Q: What surface of the target does the binder cover?

A: A largely nonpolar patch on a short-chain dehydrogenase/reductase from Kribbella, formed mostly by helices and loops near the C-terminus. The structures here come from models, and the effects on binding are predicted from them, not measured.

Q: The target sequence is: MSAVLLTGAGSGIGAATALRLERSGHRVFAAVHDPHDGEILAKQSSDALSVHQVDVTNAESVRALIAEVDAALGEQGLDAVVNVAGEGVAGPLELLPIDSLRHQLDVNVVGTVAVTQLALPLLRRGTPGRVVFVGSMGGLVSVQLAGAYHASKYAVEAIADAWRQELAPDGIAVSLVEPGPVSTPLWAKAIQTLDRLPASDRYAERVDAFRESLRKASKNGASPHKVAETIEHALTSAHPRTRYPIGAAAVVVPKIRRLIPDRLFDKAAQRVTS

The starting binder, a three-helix miniprotein, is: DDDDDSEADKEILQKLAKMIKIAYPEMDDDDKKELKKLIKELLKVVEDEDNKDLKEILEDIQDYFN

A model of the two together, with the target as the first chain:
Amino acid sequence: MSAVLLTGAGSGIGAATALRLERSGHRVFAAVHDPHDGEILAKQSSDALSVHQVDVTNAESVRALIAEVDAALGEQGLDAVVNVAGEGVAGPLELLPIDSLRHQLDVNVVGTVAVTQLALPLLRRGTPGRVVFVGSMGGLVSVQLAGAYHASKYAVEAIADAWRQELAPDGIAVSLVEPGPVSTPLWAKAIQTLDRLPASDRYAERVDAFRESLRKASKNGASPHKVAETIEHALTSAHPRTRYPIGAAAVVVPKIRRLIPDRLFDKAAQRVTS
Amino acid sequence: DDDDDSEADKEILQKLAKMIKIAYPEMDDDDKKELKKLIKELLKVVEDEDNKDLKEILEDIQDYFN
Repeated sequence: MSAVLLTGAGSGIGAATALRLERSGHRVFAAVHDPHDGEILAKQSSDALSVHQVDVTNAESVRALIAEVDAALGEQGLDAVVNVAGEGVAGPLELLPIDSLRHQLDVNVVGTVAVTQLALPLLRRGTPGRVVFVGSMGGLVSVQLAGAYHASKYAVEAIADAWRQELAPDGIAVSLVEPGPVSTPLWAKAIQTLDRLPASDRYAERVDAFRESLRKASKNGASPHKVAETIEHALTSAHPRTRYPIGAAAVVVPKIRRLIPDRLFDKAAQRVTS
Repeated sequence: DDDDDSEADKEILQKLAKMIKIAYPEMDDDDKKELKKLIKELLKVVEDEDNKDLKEILEDIQDYFN
């Protein structure tokens, strides 16, 4: 019977999580960017799920979201915040418009902080509270052509660690979910950002290969329902973990990457890709 | 669970195994020792779990070391 605020609820991991939590008996405040996605979500749900519009990069929009949640709670507190909202920006860093890099950070980092920061007074009314961040295996290892995305997910790792320590005296537990590839619309949107970049002979073959890998991740990634299960565990377990890697790649790759020197990693990656 | 690994996870791990085989001969002895130890530890965990794809990939890496 927990009250949960969830961002990124319009598709993928967020939609799966919103519906799963509602079916498990939670009260869900599902924040979506696109009102059309909110309409679809509402048709699949009951009165225990309410839909709210938010642009996480807009401070007034975030304040309005929190005010709507606060009003609906009355004297009650918020028991959890789940930060799923995110985007993927793809492309060689040399070709990336600076505003695309800013946007990547604005959504995945600044927006995530703004939602959580403004929700903290409500979480303190609902002790014990829970905060969940959705990171990525891409926040622990970094490869070419995804540097903006990796920078954003590395930043989420640092932010989750800092808040876990700062919020512990309040009894608020912080968990970081670290999936490998998940079959969501994130990959198709990342391809769109890649395809808007100017053509470059220097990168053309690598861009083509990377585009194909993003298409494969979109088709062949893990089910978003697996991530939703893990998020539910972080919200409901008496002993939530601080980190939840999801999938064998997310468990194994970061561990092995740390043991391979950078120049050997780069050489090996180049030879496997070609 | 019914879904141990996605096809994308499997492809990433197969790529990683190829990269290890390229990098390993040029790693220094301390790094080689730590990598061997990690592969052994991962294999013990996988043998207690029913993850055939990860087990096969890890065994291929371990066999390469020998």

How do I tell their residues apart?

A: Binder positions run from 1 to 66; every higher number belongs to the target.

Q: What comes of glutamate 34 to lysine with phenylalanine 65 to methionine?

A: Glu34, in helix 2, rests on Leu259, while Phe65, in helix 3, has no lasting target contact. The mutant is a better predicted binder and becomes the best design so far. Lys34 still rests on Leu259 and Met65 stays off the target, so the contacts don't explain the gain.

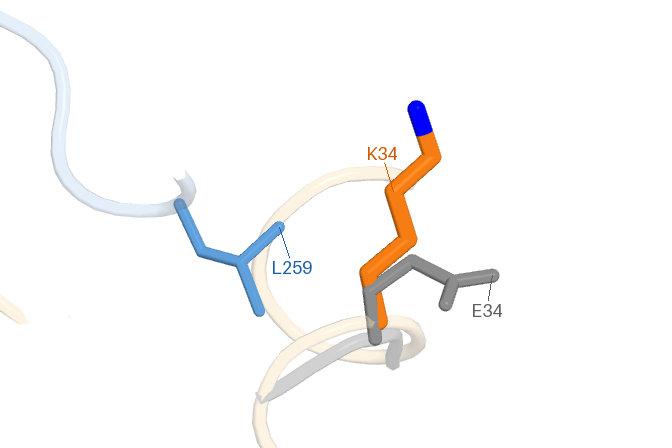
Glutamate 34 to lysine beside Leu259, with the old side chain gray, the new one orange and target residues blue. Dashes in these pictures mark polar contacts in a single prediction; a bond that most other predictions lack is treated as absent in the text.

Q: And aspartate 2 to glycine, aspartate 31 to serine and leucine 35 to glycine?

A: Asp2 is off the interface, Asp31 grazes Leu259 and Pro261, and Leu35 packs against Ile256 and Leu259. This is a poorer predicted binder. Ser31 and Gly35 only brush Leu259, and Met27 loses Pro261 and Leu264. Glycine probably costs both nonpolar packing and helix stability, though the other mutations may contribute.

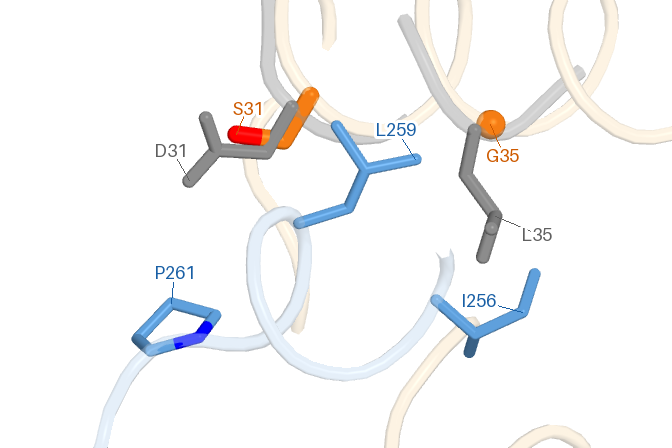
Leucine 35 to glycine and aspartate 31 to serine, near Ile256, Leu259 and Pro261.

Q: What about alanine 8 to leucine, with lysine 34 back to glutamate and methionine 65 back to phenylalanine?

A: Ala8, in helix 1, sits against Pro181 and Asn220, with a backbone hydrogen bond to the latter. Lys34 touches Leu259, and Met65 is off the target. The result is a poorer predicted binder. Leu8 keeps alanine's contacts and adds Lys216 and Ala217. Undoing the earlier gain could account for the decline, so leucine's own effect is unclear.

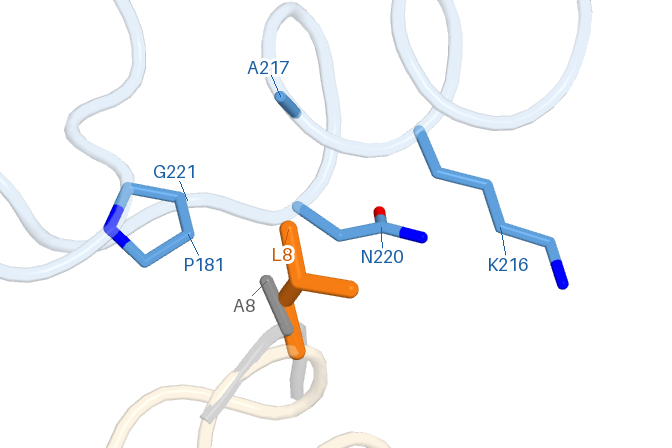
Alanine 8 to leucine among Pro181, Lys216, Ala217 and Asn220.

Q: Suppose we change glutamate 11 to alanine and methionine 19 to alanine?

A: Glu11 skims Lys216 and Asn220, while Met19 nestles among Phe265, Ala268, Ala269 and Val272. The pair makes a poorer predicted binder. Ala11 leaves the target, and Ala19 only grazes Ala268 and Val272. The likelier cause is that alanine cannot fill the nonpolar space methionine occupied.

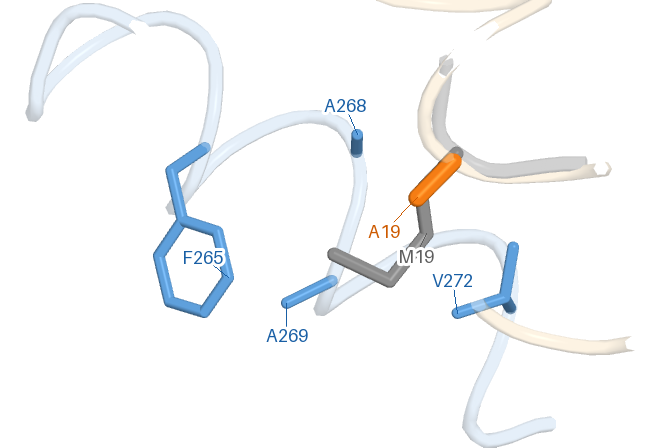
Methionine 19 to alanine facing Phe265, Ala268, Ala269 and Val272.

Q: How about glutamate 7 to aspartate, glutamate 26 to aspartate and methionine 27 to phenylalanine?

A: Glu7 lies on Asn220. Glu26 touches Leu264 and forms a salt bridge with Lys267, and Met27, in the following loop, covers Pro261 and Leu264. The mutant is a comparable predicted binder and is not kept. Both shorter acids preserve their contacts. Phe27 adds Ile260 and Ala23 settles on Leu264, but Leu35 loses Ile256 and Leu259, so gains and losses may cancel.

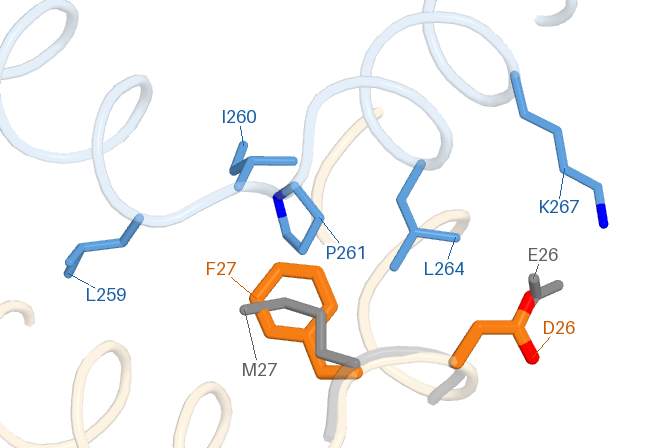
Methionine 27 to phenylalanine and glutamate 26 to aspartate, near Ile260, Pro261, Leu264 and Lys267.

Q: What do serine 6 to threonine and lysine 18 to arginine do?

A: Ser6, just before helix 1, lies against Gly221 and Ala222, and Lys18 brushes Val272. As a predicted binder, this one is about level with the best design so far, which stays. These conservative replacements keep the same contacts, and a hydrogen bond from Asp9 to the Ala248 backbone brings no evident benefit.

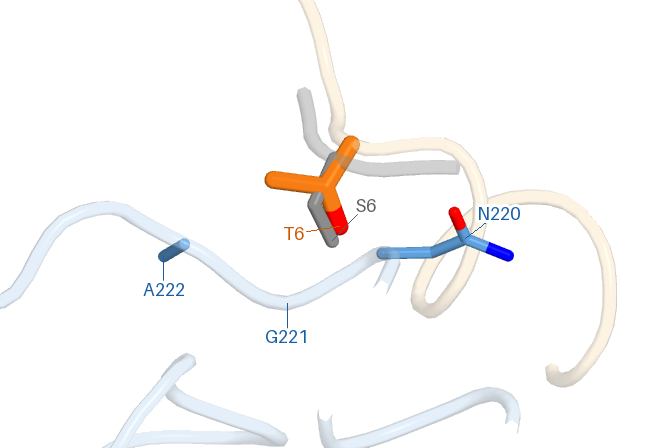
Serine 6 to threonine beside Asn220, Gly221 and Ala222.

Q: And glutamate 7 to leucine with leucine 16 to arginine?

A: Glu7 contacts Asn220, and Leu16, midway along helix 1, packs against Val253 and Ile256. This mutant is a far poorer predicted binder. Leu7 still meets Asn220. Arg16 touches Val253 and Phe265, but both it and Leu35 lose Ile256. Placing a charge among nonpolar side chains is the probable cost.

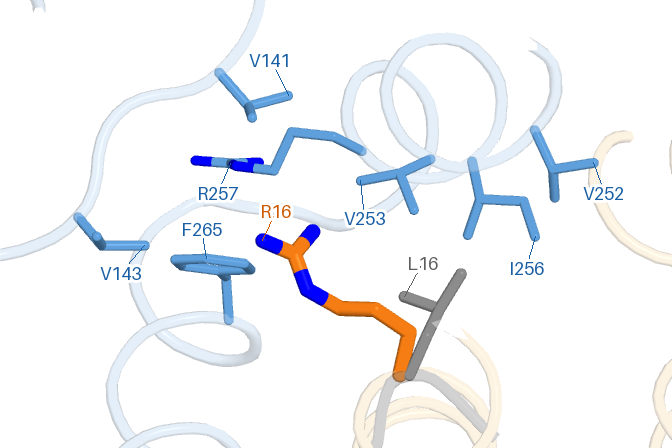
Leucine 16 to arginine near Val253, Ile256 and Phe265.

Q: What happens with leucine 13 to tryptophan, alanine 23 to methionine and leucine 42 to tyrosine?

A: Leu13 sits on Ala248, Ala249 and Val252. Ala23 lightly touches Ile260 and Leu264, as Leu42 does Val252 and Lys255. A much poorer predicted binder results. Trp13 keeps leucine's partners, Met23 presses on Ile260, Leu264 and Ala268, and Tyr42 meets Ala248, Val251 and Val252. However, Leu16 loses Val253, Ile20 loses Ile256 and Met27 loses Pro261, suggesting that the combined bulk props the surfaces apart.

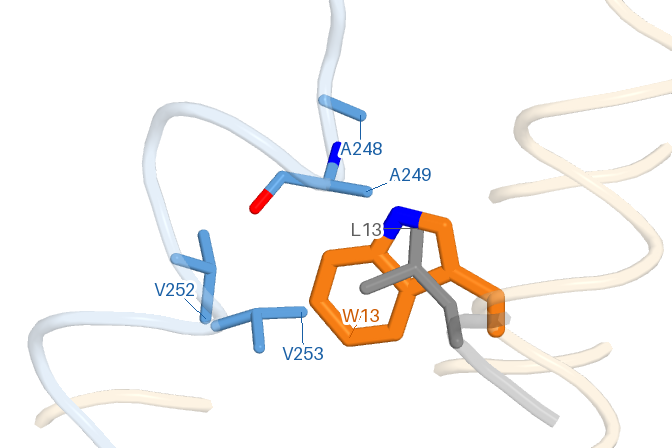
Leucine 13 to tryptophan over Ala248, Ala249, Val252 and Val253.

Q: How does the design fare with isoleucine 12 to phenylalanine, leucine 16 to alanine and aspartate 31 to leucine?

A: Ile12 touches Pro181 and Ala249, Leu16 lies on Val253 and Ile256, and Asp31 skims Leu259 and Pro261. It becomes a far poorer predicted binder. Phe12 trades Ala249 for Met137, and Ala16 hardly reaches Val253. Leu31 packs onto Leu259 and Pro261, while Met27 and Leu35 lose contacts. Together with the arginine result, this suggests that position 16 needs a sizeable nonpolar side chain, though neither mutation there is isolated.

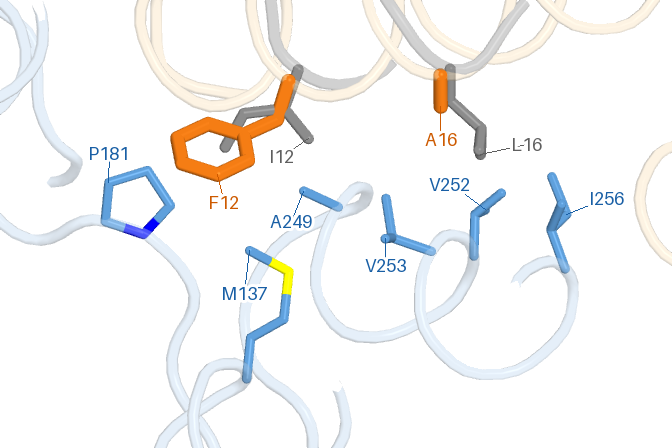
Isoleucine 12 to phenylalanine and leucine 16 to alanine, near Met137, Pro181, Ala249, Val253 and Ile256.

Q: What of aspartate 9 to glutamate and glutamine 14 to leucine?

A: Asp9 rests against Gly247 and Ala249, and Gln14 is off the interface. The mutant is neither a better nor a poorer predicted binder, and is set aside. Leu14 stays clear of the target. The longer Glu9 reaches Pro181 and hydrogen-bonds to the backbone of Ala248 and Ala249, perhaps offset by Ile12 losing Ala249 and Met27 losing Pro261.

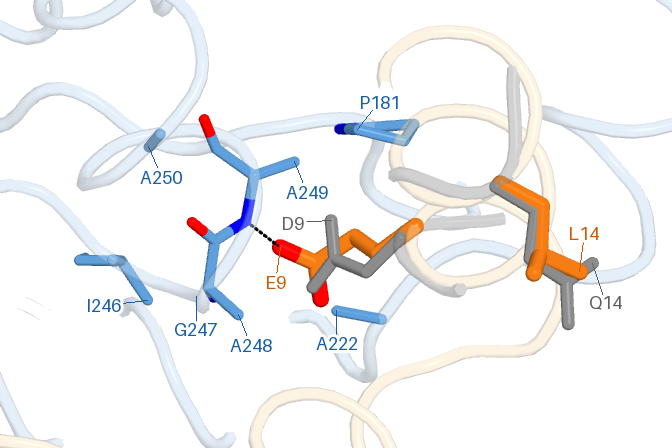
Aspartate 9 to glutamate and glutamine 14 to leucine, with Pro181, Gly247, Ala248 and Ala249.

Q: And aspartate 5 to glutamine with lysine 34 to proline?

A: Asp5, in the N-terminal loop, brushes Lys226, Gly247 and Ala248, while Lys34 lies on Leu259. They yield a similar predicted binder, so neither is kept. Gln5 packs against Ala248, and Pro34 retains Leu259. Proline often disrupts helices, but may be tolerated this near the start of helix 2.

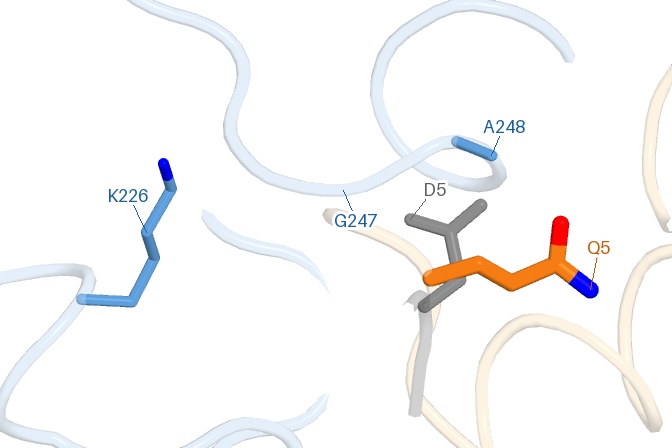
Aspartate 5 to glutamine near Lys226, Gly247 and Ala248.

Q: What follows from serine 6 to threonine, valine 46 to alanine and tyrosine 64 to phenylalanine?

A: Ser6 touches Gly221 and Ala222; Val46 and Tyr64 make no consistent target contact. This is a better predicted binder, and all three mutations join the best design so far. Thr6 keeps serine's partners, Asp9 hydrogen-bonds to the Ala248 backbone, and Leu42 gains Ile256. Thr6 and that bond gave no gain alongside Arg18, so Ala46 or Phe64, though still off the target, may help by adjusting how the binder's helices pack.

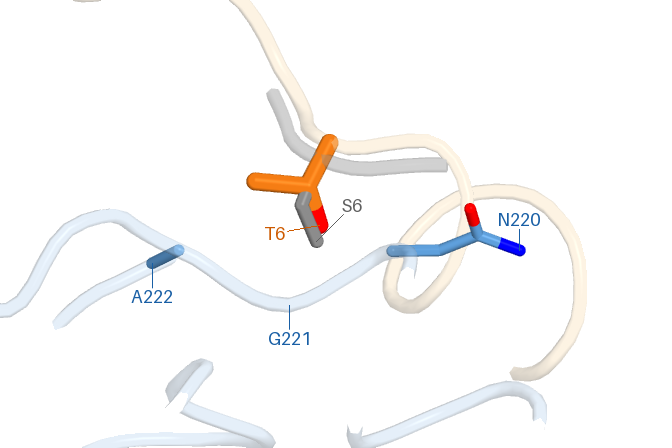
Serine 6 to threonine next to Asn220, Gly221 and Ala222.

Q: On that design, what about aspartate 9 to glutamate and lysine 18 to arginine?

A: Asp9 touches Gly247 and Ala249 and bonds to the Ala248 backbone; Lys18 grazes Val272. The mutant is much the same as a predicted binder and is not adopted. Arg18 also just grazes Val272. Glu9 adds a hydrogen bond to the Ala249 backbone and Thr6 one to the Asn220 backbone, but Ile12 again loses Ala249, possibly an even trade.

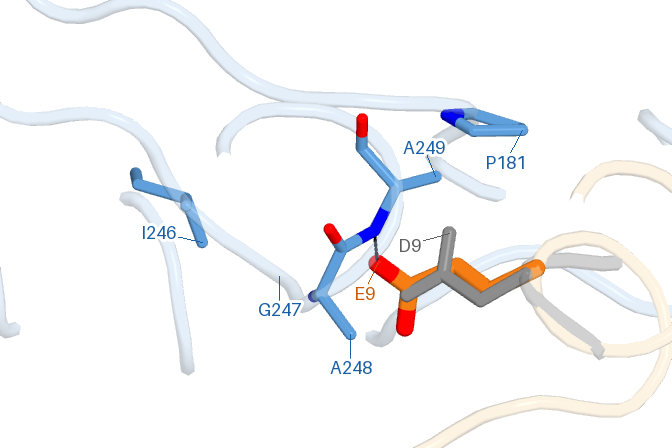
Aspartate 9 to glutamate beside Gly247, Ala248 and Ala249.

Q: And aspartate 9 to glutamate with valine 45 to alanine?

A: Asp9 has those same contacts, and Val45 is off the interface. This too is a comparable predicted binder, leaving the best design so far in place. Ala45 stays off the target. Glu9 once more bonds to Ala249 as Ile12 loses it, suggesting that the two compete for space.

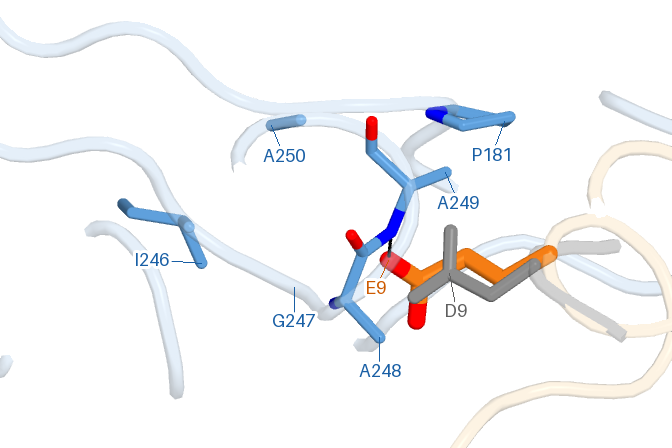
Aspartate 9 to glutamate near Pro181, Gly247, Ala248 and Ala249.

Q: What about lysine 18 to arginine with glutamate 49 to glutamine?

A: Lys18 skims Val272, and Glu49 has no regular target partner. The outcome is an equivalent predicted binder, which is not kept. Gln49 remains off the target, and Arg18 packs more fully on Val272, probably too peripheral a contact to matter.

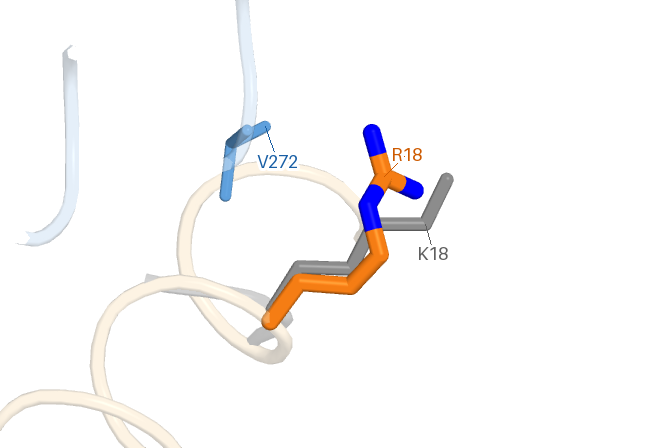
Lysine 18 to arginine beside Val272.

Q: Which design is best overall?

A: The one carrying Thr6, Lys34, Ala46, Phe64 and Met65. It is a better predicted binder than the start, with a confidently modelled interface. Its sequence is: DDDDDTEADKEILQKLAKMIKIAYPEMDDDDKKKLKKLIKELLKVAEDEDNKDLKEILEDIQDFMN

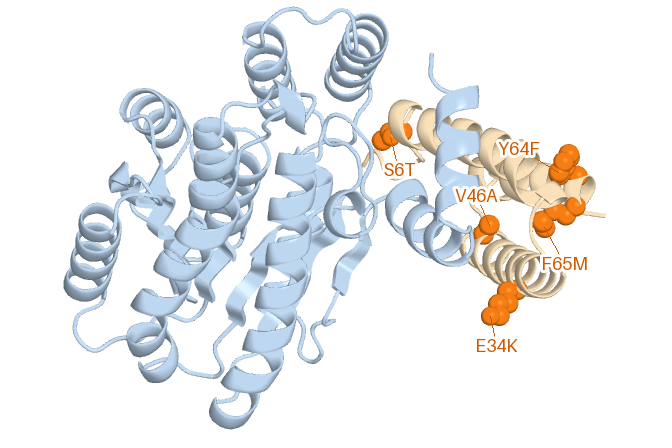
The final complex, with the target pale blue, the binder pale orange and side chains that differ from the start as orange spheres.

Q: What does this target want from a binder?

A: The predictions favor medium-sized nonpolar side chains along helices 1 and 2: Ile12 and Leu13 around Ala249, Leu16 and Ile20 on Ile256, Met19 against Phe265 and its neighbors, and Leu35, Leu38 and Leu42 along the stretch from Val252 to Leu259. At the edges, the favored design keeps Ala8 bonded through its backbone to Asn220, an acid at 9 facing the Ala248 backbone, and an acid at 26 paired with Lys267.

Because the mutations come in groups, individual blame is inferred. Still, the predictions argue against charge at 16, shrinking 16, 19 or 35, and enlarging 13, 23 and 42 together. Extra contacts alone do not ensure a better predicted binder, and both gains involve positions away from the target, so the binder's own packing may deserve attention too.